The target is an HPt domain-containing protein from Eubacteriales.

Target sequence (residues unprefixed below): MNLEELAGTIQMDLQGTLARFGGSRALLVRFLKKFPQDTTFETLKEAVAAGDDATVERAAHTLKGVAANLGLEPVRAGSDALVTAVRTGRQAEIPALFETLRADYEAAGTAIAALAE

Starting antibody Fv (H: for heavy and L: for light, each numbered sequentially): VH: EVQLQESGPSLVKPSQTLSLTCSVTGDSVERRAWSWIRKFPGNKLEYMGYITRSDKTYYHPSLKSRISITRDTSKNQYYLQLNSVTTEDTATYYCASSSGTVWGAGTTVTVSS VL: DIVLTQSPATLSVTPGDSVSLSCRASQSIEDYLHWYQQKSHESPRLLIKYATILESGIPSRFSGSGSGTDFTLSINSVETEDFGMYFCQQTLKKPATFGGGTKLEIK

The predicted pose of the binder on its target:
Amino acid sequence: MNLEELAGTIQMDLQGTLARFGGSRALLVRFLKKFPQDTTFETLKEAVAAGDDATVERAAHTLKGVAANLGLEPVRAGSDALVTAVRTGRQAEIPALFETLRADYEAAGTAIAALAE
Amino acid sequence: EVQLQESGPSLVKPSQTLSLTCSVTGDSVERRAWSWIRKFPGNKLEYMGYITRSDKTYYHPSLKSRISITRDTSKNQYYLQLNSVTTEDTATYYCASSSGTVWGAGTTVTVSS
Amino acid sequence: DIVLTQSPATLSVTPGDSVSLSCRASQSIEDYLHWYQQKSHESPRLLIKYATILESGIPSRFSGSGSGTDFTLSINSVETEDFGMYFCQQTLKKPATFGGGTKLEIK
Repeated sequence: MNLEELAGTIQMDLQGTLARFGGSRALLVRFLKKFPQDTTFETLKEAVAAGDDATVERAAHTLKGVAANLGLEPVRAGSDALVTAVRTGRQAEIPALFETLRADYEAAGTAIAALAE
Repeated sequence: EVQLQESGPSLVKPSQTLSLTCSVTGDSVERRAWSWIRKFPGNKLEYMGYITRSDKTYYHPSLKSRISITRDTSKNQYYLQLNSVTTEDTATYYCASSSGTVWGAGTTVTVSS
Repeated sequence: DIVLTQSPATLSVTPGDSVSLSCRASQSIEDYLHWYQQKSHESPRLLIKYATILESGIPSRFSGSGSGTDFTLSINSVETEDFGMYFCQQTLKKPATFGGGTKLEIK
């Protein structure tokens, strides 16, 4: 799987993301390979289970920024939805929003693991 | 309408344990994260800690050795316990939702011999 | 701990004036800055969350701005019920901390 196939599989903004990386495919691949290794998602998962809404917002905000830099739009959007839910007092929506994000995060991780550039 | 009310002693002797209760009405205590905040003489506010919807706690590092926050879902209450108090623990104590959207009226506690 | 410095300590105004209250953080707190009002013998009341988001039920004459280290609470056309203490709070880094307050008083 190359970067073009990856972008099609997980709805990644490849052109915008490559521009942010100075056009370097090698640099982008290196950062994508690091994405599943970040502990932020596990922190988010634990906070959701604990009902620790402040930590949910903090971890989701971090994940949103990382996903935005890598062009991982479904992960960015799901993370943003969690941030917004906490900030607007809609805590009851957090479990469902997290399950949507988890599915998109895992799909990204699986596709990145198949990345061979 | 969610309402919070602090209760407990207004006077505690040095070295004793301060115990406060927050009674929650209009919502279930397990549906939110809940905090204790205190206001010292001179208008300084301190965030003491919180308890999550799953009974996990966070405490201010300076209080960690002597603070406990717990809850009782059958009574719809949560609690502050502060051990080994000194006169420097004299303050008005507030219970609040951790979002800061709902506050109790506060209870003034004096630590004095 | 992150220190929040509020200025001025006291602000004397006439109803109808527009005012700005400053909160400055010792290091960047991004937008994790919240504003509270506390009137005499009352509990704190959340006004603004995350620097700019007006809390439900708060009059639109209140607004917040800033990010990073410099934050402002603005009150457009102060009303008599607005006099009291104003505190900022940061929640980016634990422990959460409050500023020392600004007293808004009638001139």

All structures and binding effects described here come from computational prediction, not from experiments.

## Trial 1: H:K56A + L:Y50H

Predicted binding was reduced by H:K56A + L:Y50H, and the starting design stayed the current lead. In CDR-H2, alanine hardly reached A50, where the lysine had rested. In CDR-L2, histidine kept the tyrosine's contact with R87 but lost E57, and L:L92 stopped packing against R58. New hydrogen bonds to H61 and R58 apparently could not make up for the lost packing, though neither change can be blamed alone.

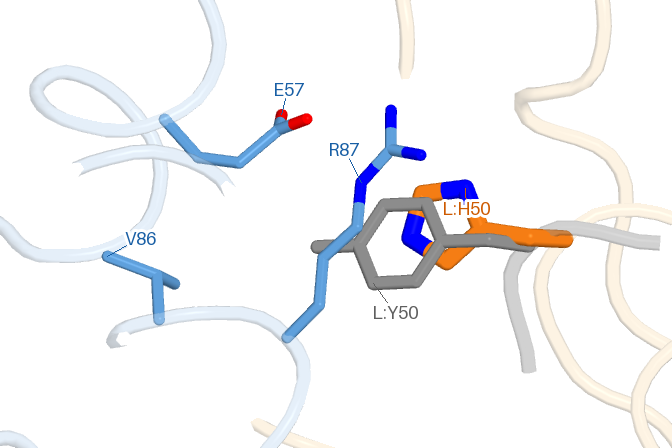
L:Y50H beside E57, V86 and R87, with the old side chain gray, the new one orange and target residues blue. In every panel, a dashed line is a polar contact in that particular model; some don't hold up in repeat predictions, and the text doesn't count them.

## Trial 2: L:K49W

L:K49W was predicted to be very harmful. This framework lysine had donated a hydrogen bond to the backbone of R87, and with tryptophan the complex could not be modelled reliably. The lost bond or the bulk of the rigid ring may have been responsible.

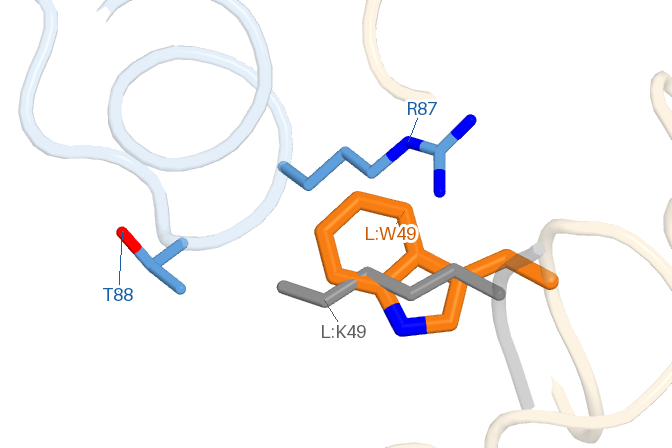
L:K49W with target residues R87 and T88.

## Trial 3: H:S54K

H:S54K improved predicted binding and became the current lead. The CDR-H2 serine had hydrogen-bonded to the backbone of A49 and A50, where a target helix ends. Lysine gave up those bonds and lay against A50 and the loop residue G51. Next door, H:R53 gained a backbone-to-backbone hydrogen bond with G51 and packing against D53 and Q91, which suggests the benefit came from seating that arginine better.

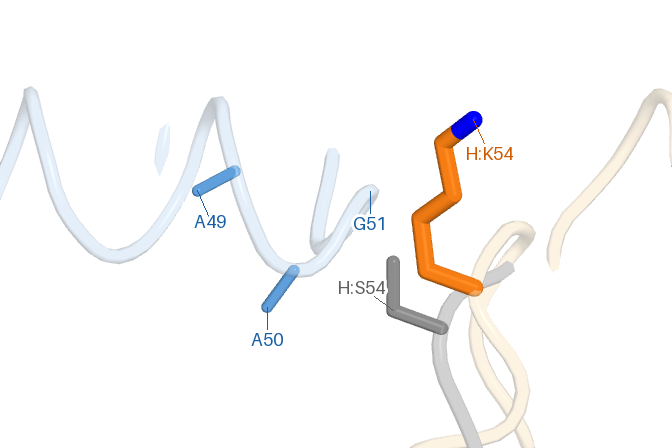
H:S54K alongside A49, A50 and G51 of the target.

## Trial 4: H:R53W + H:K54R

The H:R53W + H:K54R variant was expected to be a much weaker binder. Tryptophan still touched G51, but lost the backbone bond there, the salt bridge to D53 and the packing against D53 and Q91. H:R54 bonded to the backbone of A49 while letting go of G51. Removing the positive partner of D53 is a likely cause, although the two changes were not separated.

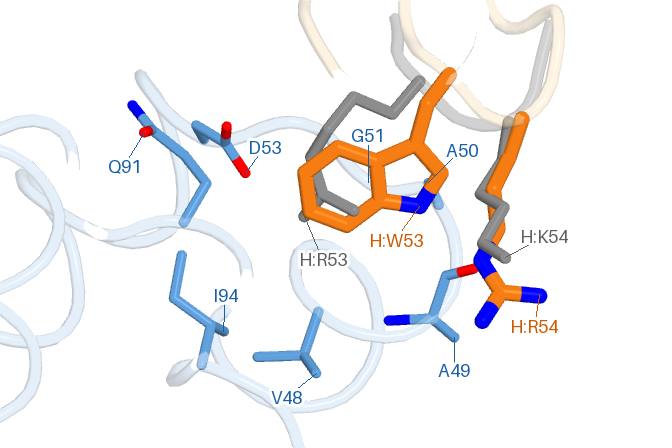
H:R53W + H:K54R among target residues including A49, A50, G51, D53 and Q91.

## Trial 5: H:T52F + H:K54Y

By the score, H:T52F + H:K54Y was far inferior. H:T52 had hydrogen-bonded to the backbone of A50 and nestled against G51 and D52, while H:K54 covered A50 and G51. The variant yielded no trustworthy arrangement, so crowding by the two aromatic rings is only a plausible guess.

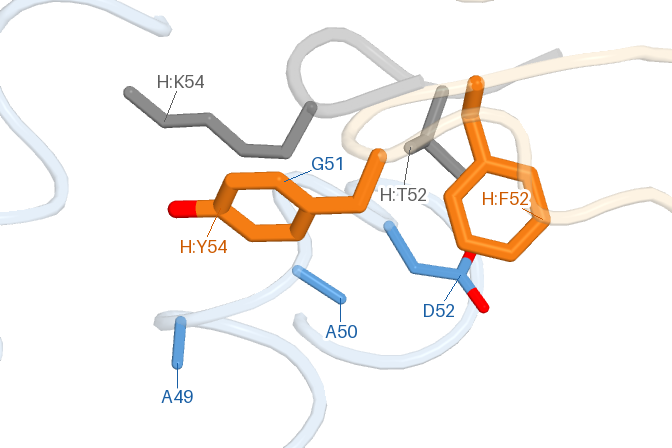
H:T52F + H:K54Y with the target stretch from A49 to D52.

## Trial 6: H:D55G + H:K56I

H:D55G + H:K56I left predicted binding essentially unchanged and was not kept. Neither aspartate nor glycine at H:55 made lasting contact with the target. Isoleucine leaned on A50 as lysine had, suggesting that this contact needs a hydrocarbon surface more than a charge. H:K54 lost its contact with G51 at no evident net cost.

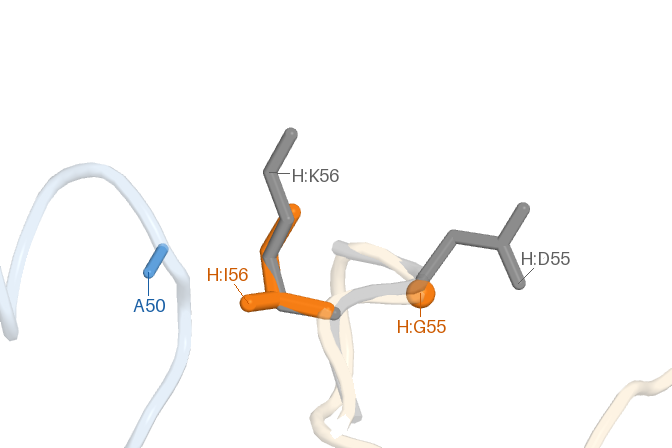
H:D55G + H:K56I shown with target residue A50.

## Trial 7: H:Y50E + L:Y50I

Predicted binding was sharply reduced with H:Y50E + L:Y50I. H:Y50 had both packed against and hydrogen-bonded to D52, whereas glutamate put a negative charge near that aspartate. L:I50 reached R87 but not E57. The bonds from H:R53 to G51 and from L:Y32 to E57 also disappeared, although H:Y58 came into contact with D52. Charge repulsion and a looser hold on E57 could both have contributed.

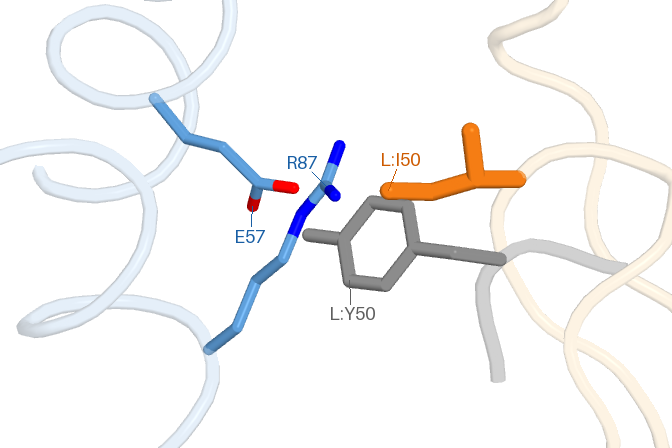
L:Y50I with E57 and R87 of the target.

## Trial 8: H:Y58H + L:K94V

H:Y58H + L:K94V was superior by the score, and both changes joined H:S54K in the current lead. H:Y58 had made no consistent contact, but histidine hydrogen-bonded to D52, giving that carboxylate another partner beside H:Y50. In CDR-L3, L:K94 had only grazed D52 and T55, and valine had no stable contact. The new bond is an appealing explanation, but neither change was tested alone.

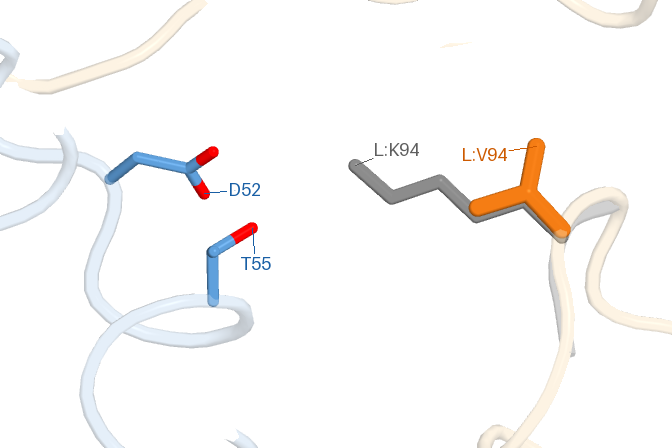
L:K94V with target residues D52 and T55.

## Trial 9: L:Y50Q

With L:Y50Q, the antibody was expected to be a weaker binder. Glutamine stayed against R87 but lost E57, as histidine and isoleucine had. L:Y32 also lost its bond to E57 and H:R53 its packing against D53, while L:E30 gained a bond to H61. This single change suggests that the tyrosine ring is valuable because it spans both E57 and R87.

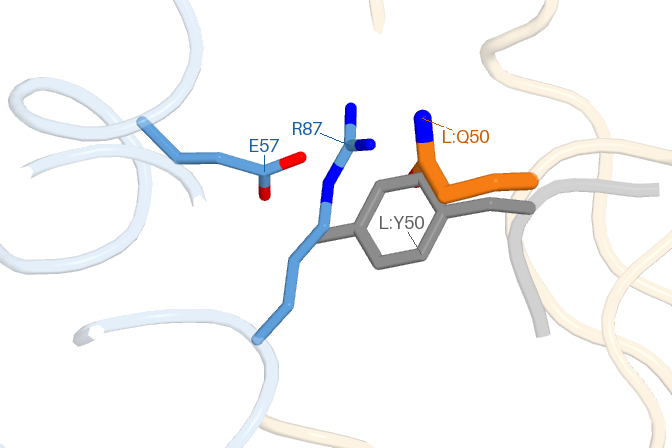
L:Y50Q shown with the target's E57 and R87.

## Trial 10: H:T52H + L:Y32D

The pair H:T52H + L:Y32D was predicted to be severely harmful. It replaced both the threonine bonded to A50 and a CDR-L1 tyrosine that hydrogen-bonded to E57 and lay across E57, R58 and H61. No dependable model of the complex emerged. Histidine may be too large for its site, and aspartate may be repelled by E57.

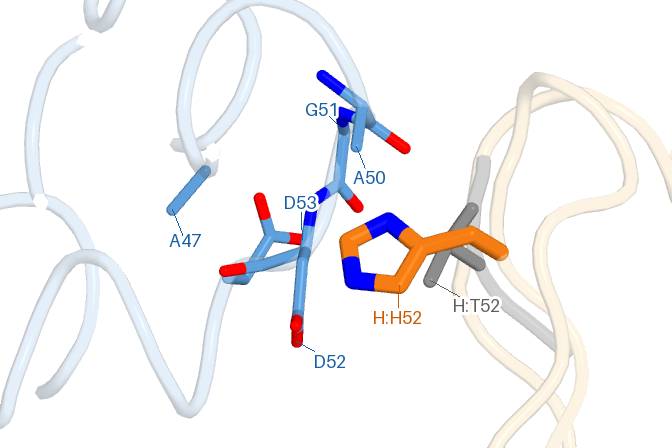
H:T52H, with the variant overlaid on the earlier design's pose, beside A47, A50, G51, D52 and D53.

## Trial 11: H:T52N

On its own, H:T52N greatly reduced predicted binding. Asparagine is polar too, but it made no bond to the backbone of A50 and only brushed A50 and D52. H:R53 lost its backbone bond to G51 and its packing against D53 and Q91. The compact, branched threonine therefore seems to position its neighbor as well as making contacts itself.

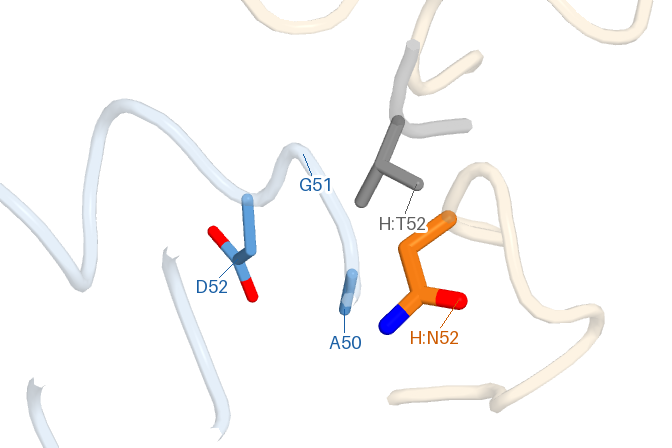
H:T52N next to target residues A50, G51 and D52.

## Trial 12: L:E30D

L:E30D was predicted to be harmless but brought no gain, so the current lead stood. This CDR-L1 glutamate had only a glancing contact with H61. The shorter aspartate made no persistent contact, and apparently there was little to lose.

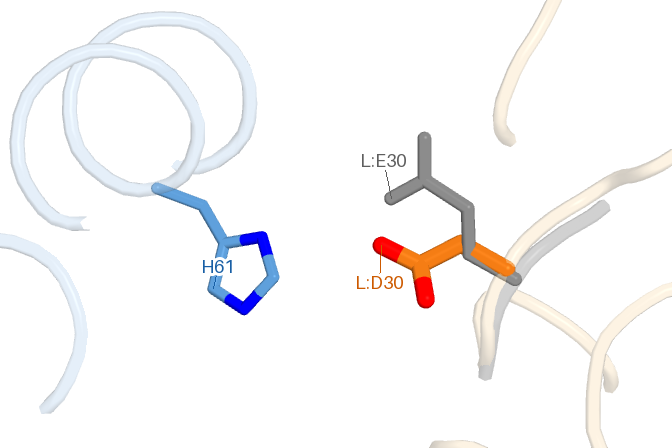
L:E30D with the target's H61.

## Trial 13: L:E30G

After L:E30G, predicted binding was again about the same, and glutamate was retained. Glycine removed the side chain, its charge and the faint contact with H61, implying that none of them contributed much.

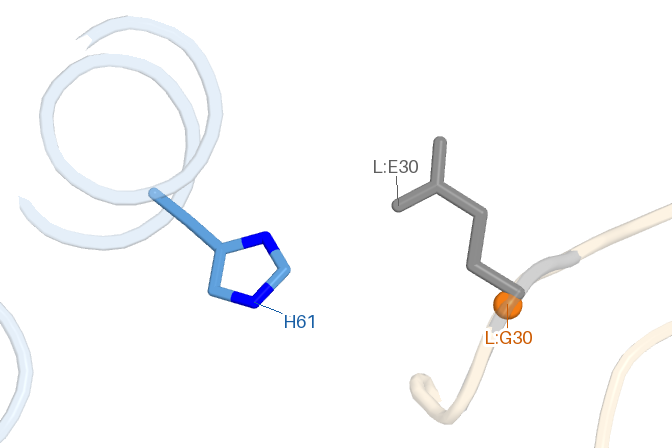
L:E30G shown with target residue H61.

## Trial 14: L:L92A + L:K93Q

L:L92A + L:K93Q was roughly level with the current lead by the score and was not adopted. In CDR-L3, alanine skimmed R58 just as leucine had, and neither residue at L:93 engaged the target steadily. Both side chains appear peripheral.

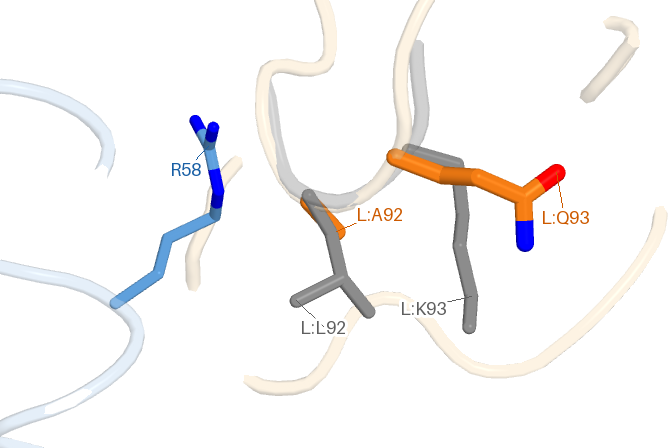
L:L92A + L:K93Q with target residue R58.

## Trial 15: L:L92A

Taken alone, L:L92A left predicted binding practically unchanged and was also set aside. Contact with R58 was marginal before and after, so leucine's larger hydrophobic surface seems to have gone mostly unused.

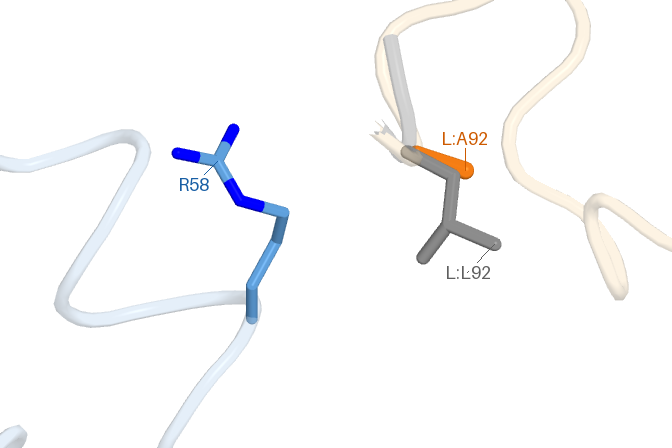
L:L92A beside R58 of the target.

## Trial 16: H:T52P + L:Y50N

A far weaker binder was expected from H:T52P + L:Y50N. Proline, which cannot donate a hydrogen bond, retained only the contact with D52. Asparagine at L:50 met R87 but missed E57. Packing was also lost at H:R53, H:K54 and H:K56, despite new bonds from H:K54 to A50 and from L:E30 to H61. Both positions had been sensitive to single changes, so either could have contributed.

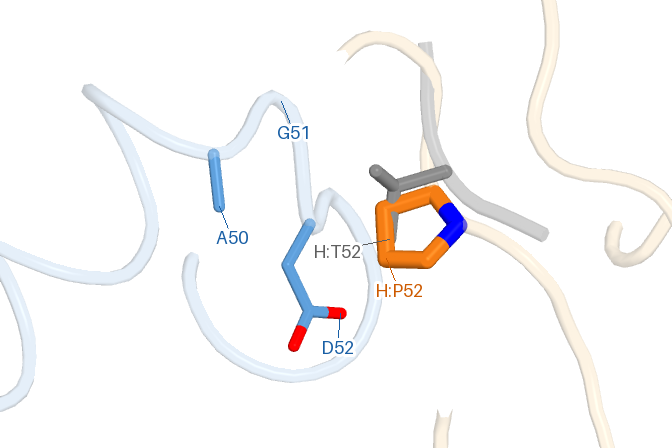
H:T52P with A50, G51 and D52 of the target.

## Trial 17: L:K93Q

L:K93Q by itself was predicted to be harmless, with no advantage over the current lead, which stayed. Neither lysine nor glutamine held a contact with the target, so the positive charge here looks dispensable.

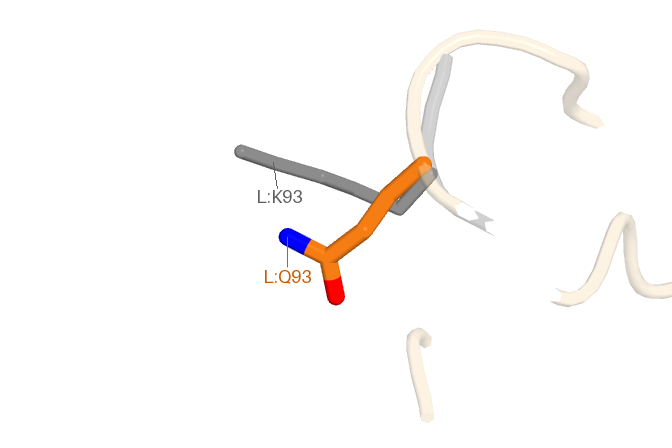
L:K93Q, with no target residue near enough to draw.

## Trial 18: L:Y32Q

L:Y32Q was markedly inferior by the score. Glutamine kept contact with H61 and hydrogen-bonded to T62 and the backbone of R58, but lost the tyrosine's bond to E57 and its packing against E57 and R58. Elsewhere, bonds to A49 and H61 and packing against A54 appeared, while L:K49 lost its bond to R87, H:K54 left G51 and H:K56 left A50. The new contacts apparently could not replace the arrangement that the ring supported.

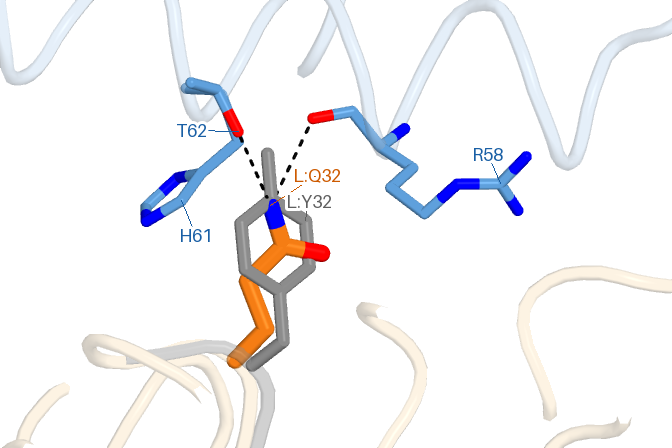
L:Y32Q, with the old binder overlaid on the new pose, beside R58, H61 and T62.

## What this target wants from a binder

The best design came from trial 8 and carried H:S54K + H:Y58H + L:K94V. It was expected to be a much stronger binder than the start, and its interface was modelled with confidence.

Final sequence: VH: EVQLQESGPSLVKPSQTLSLTCSVTGDSVERRAWSWIRKFPGNKLEYMGYITRKDKTHYHPSLKSRISITRDTSKNQYYLQLNSVTTEDTATYYCASSSGTVWGAGTTVTVSS VL: DIVLTQSPATLSVTPGDSVSLSCRASQSIEDYLHWYQQKSHESPRLLIKYATILESGIPSRFSGSGSGTDFTLSINSVETEDFGMYFCQQTLKVPATFGGGTKLEIK

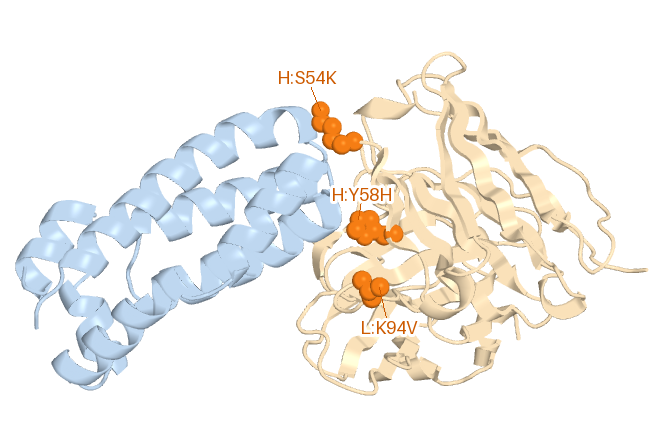
The final complex, with the target pale blue, the binder pale orange and side chains that differ from the start as orange spheres.

The predictions favor a CDR-H2 fitted closely to the target from A50 to D53. That means threonine at H:52 to bond with the backbone of A50, arginine at H:53 to pair with D53, and lysine rather than serine at H:54 to lie along A50 and G51. D52 is served by hydrogen-bond donors, H:Y50 and H:H58, although the histidine's predicted benefit was seen only together with L:K94V.

On the light chain, they favor tyrosines at L:32 and L:50, whose rings together cover E57, R58, H61 and R87. L:K49 bonds to the backbone of R87, and L:D31, which was never varied, forms a salt bridge with its side chain. L:30, L:92, L:93 and H:55 tolerated the changes tried, and H:56 accepted isoleucine.

The predictions argue against replacing H:T52, putting tryptophan at L:49, or trading either light-chain tyrosine for a smaller residue that loses E57. With less certainty, because the evidence comes from paired changes, they also discourage a negative charge near D52 and aromatic rings from H:52 to H:54.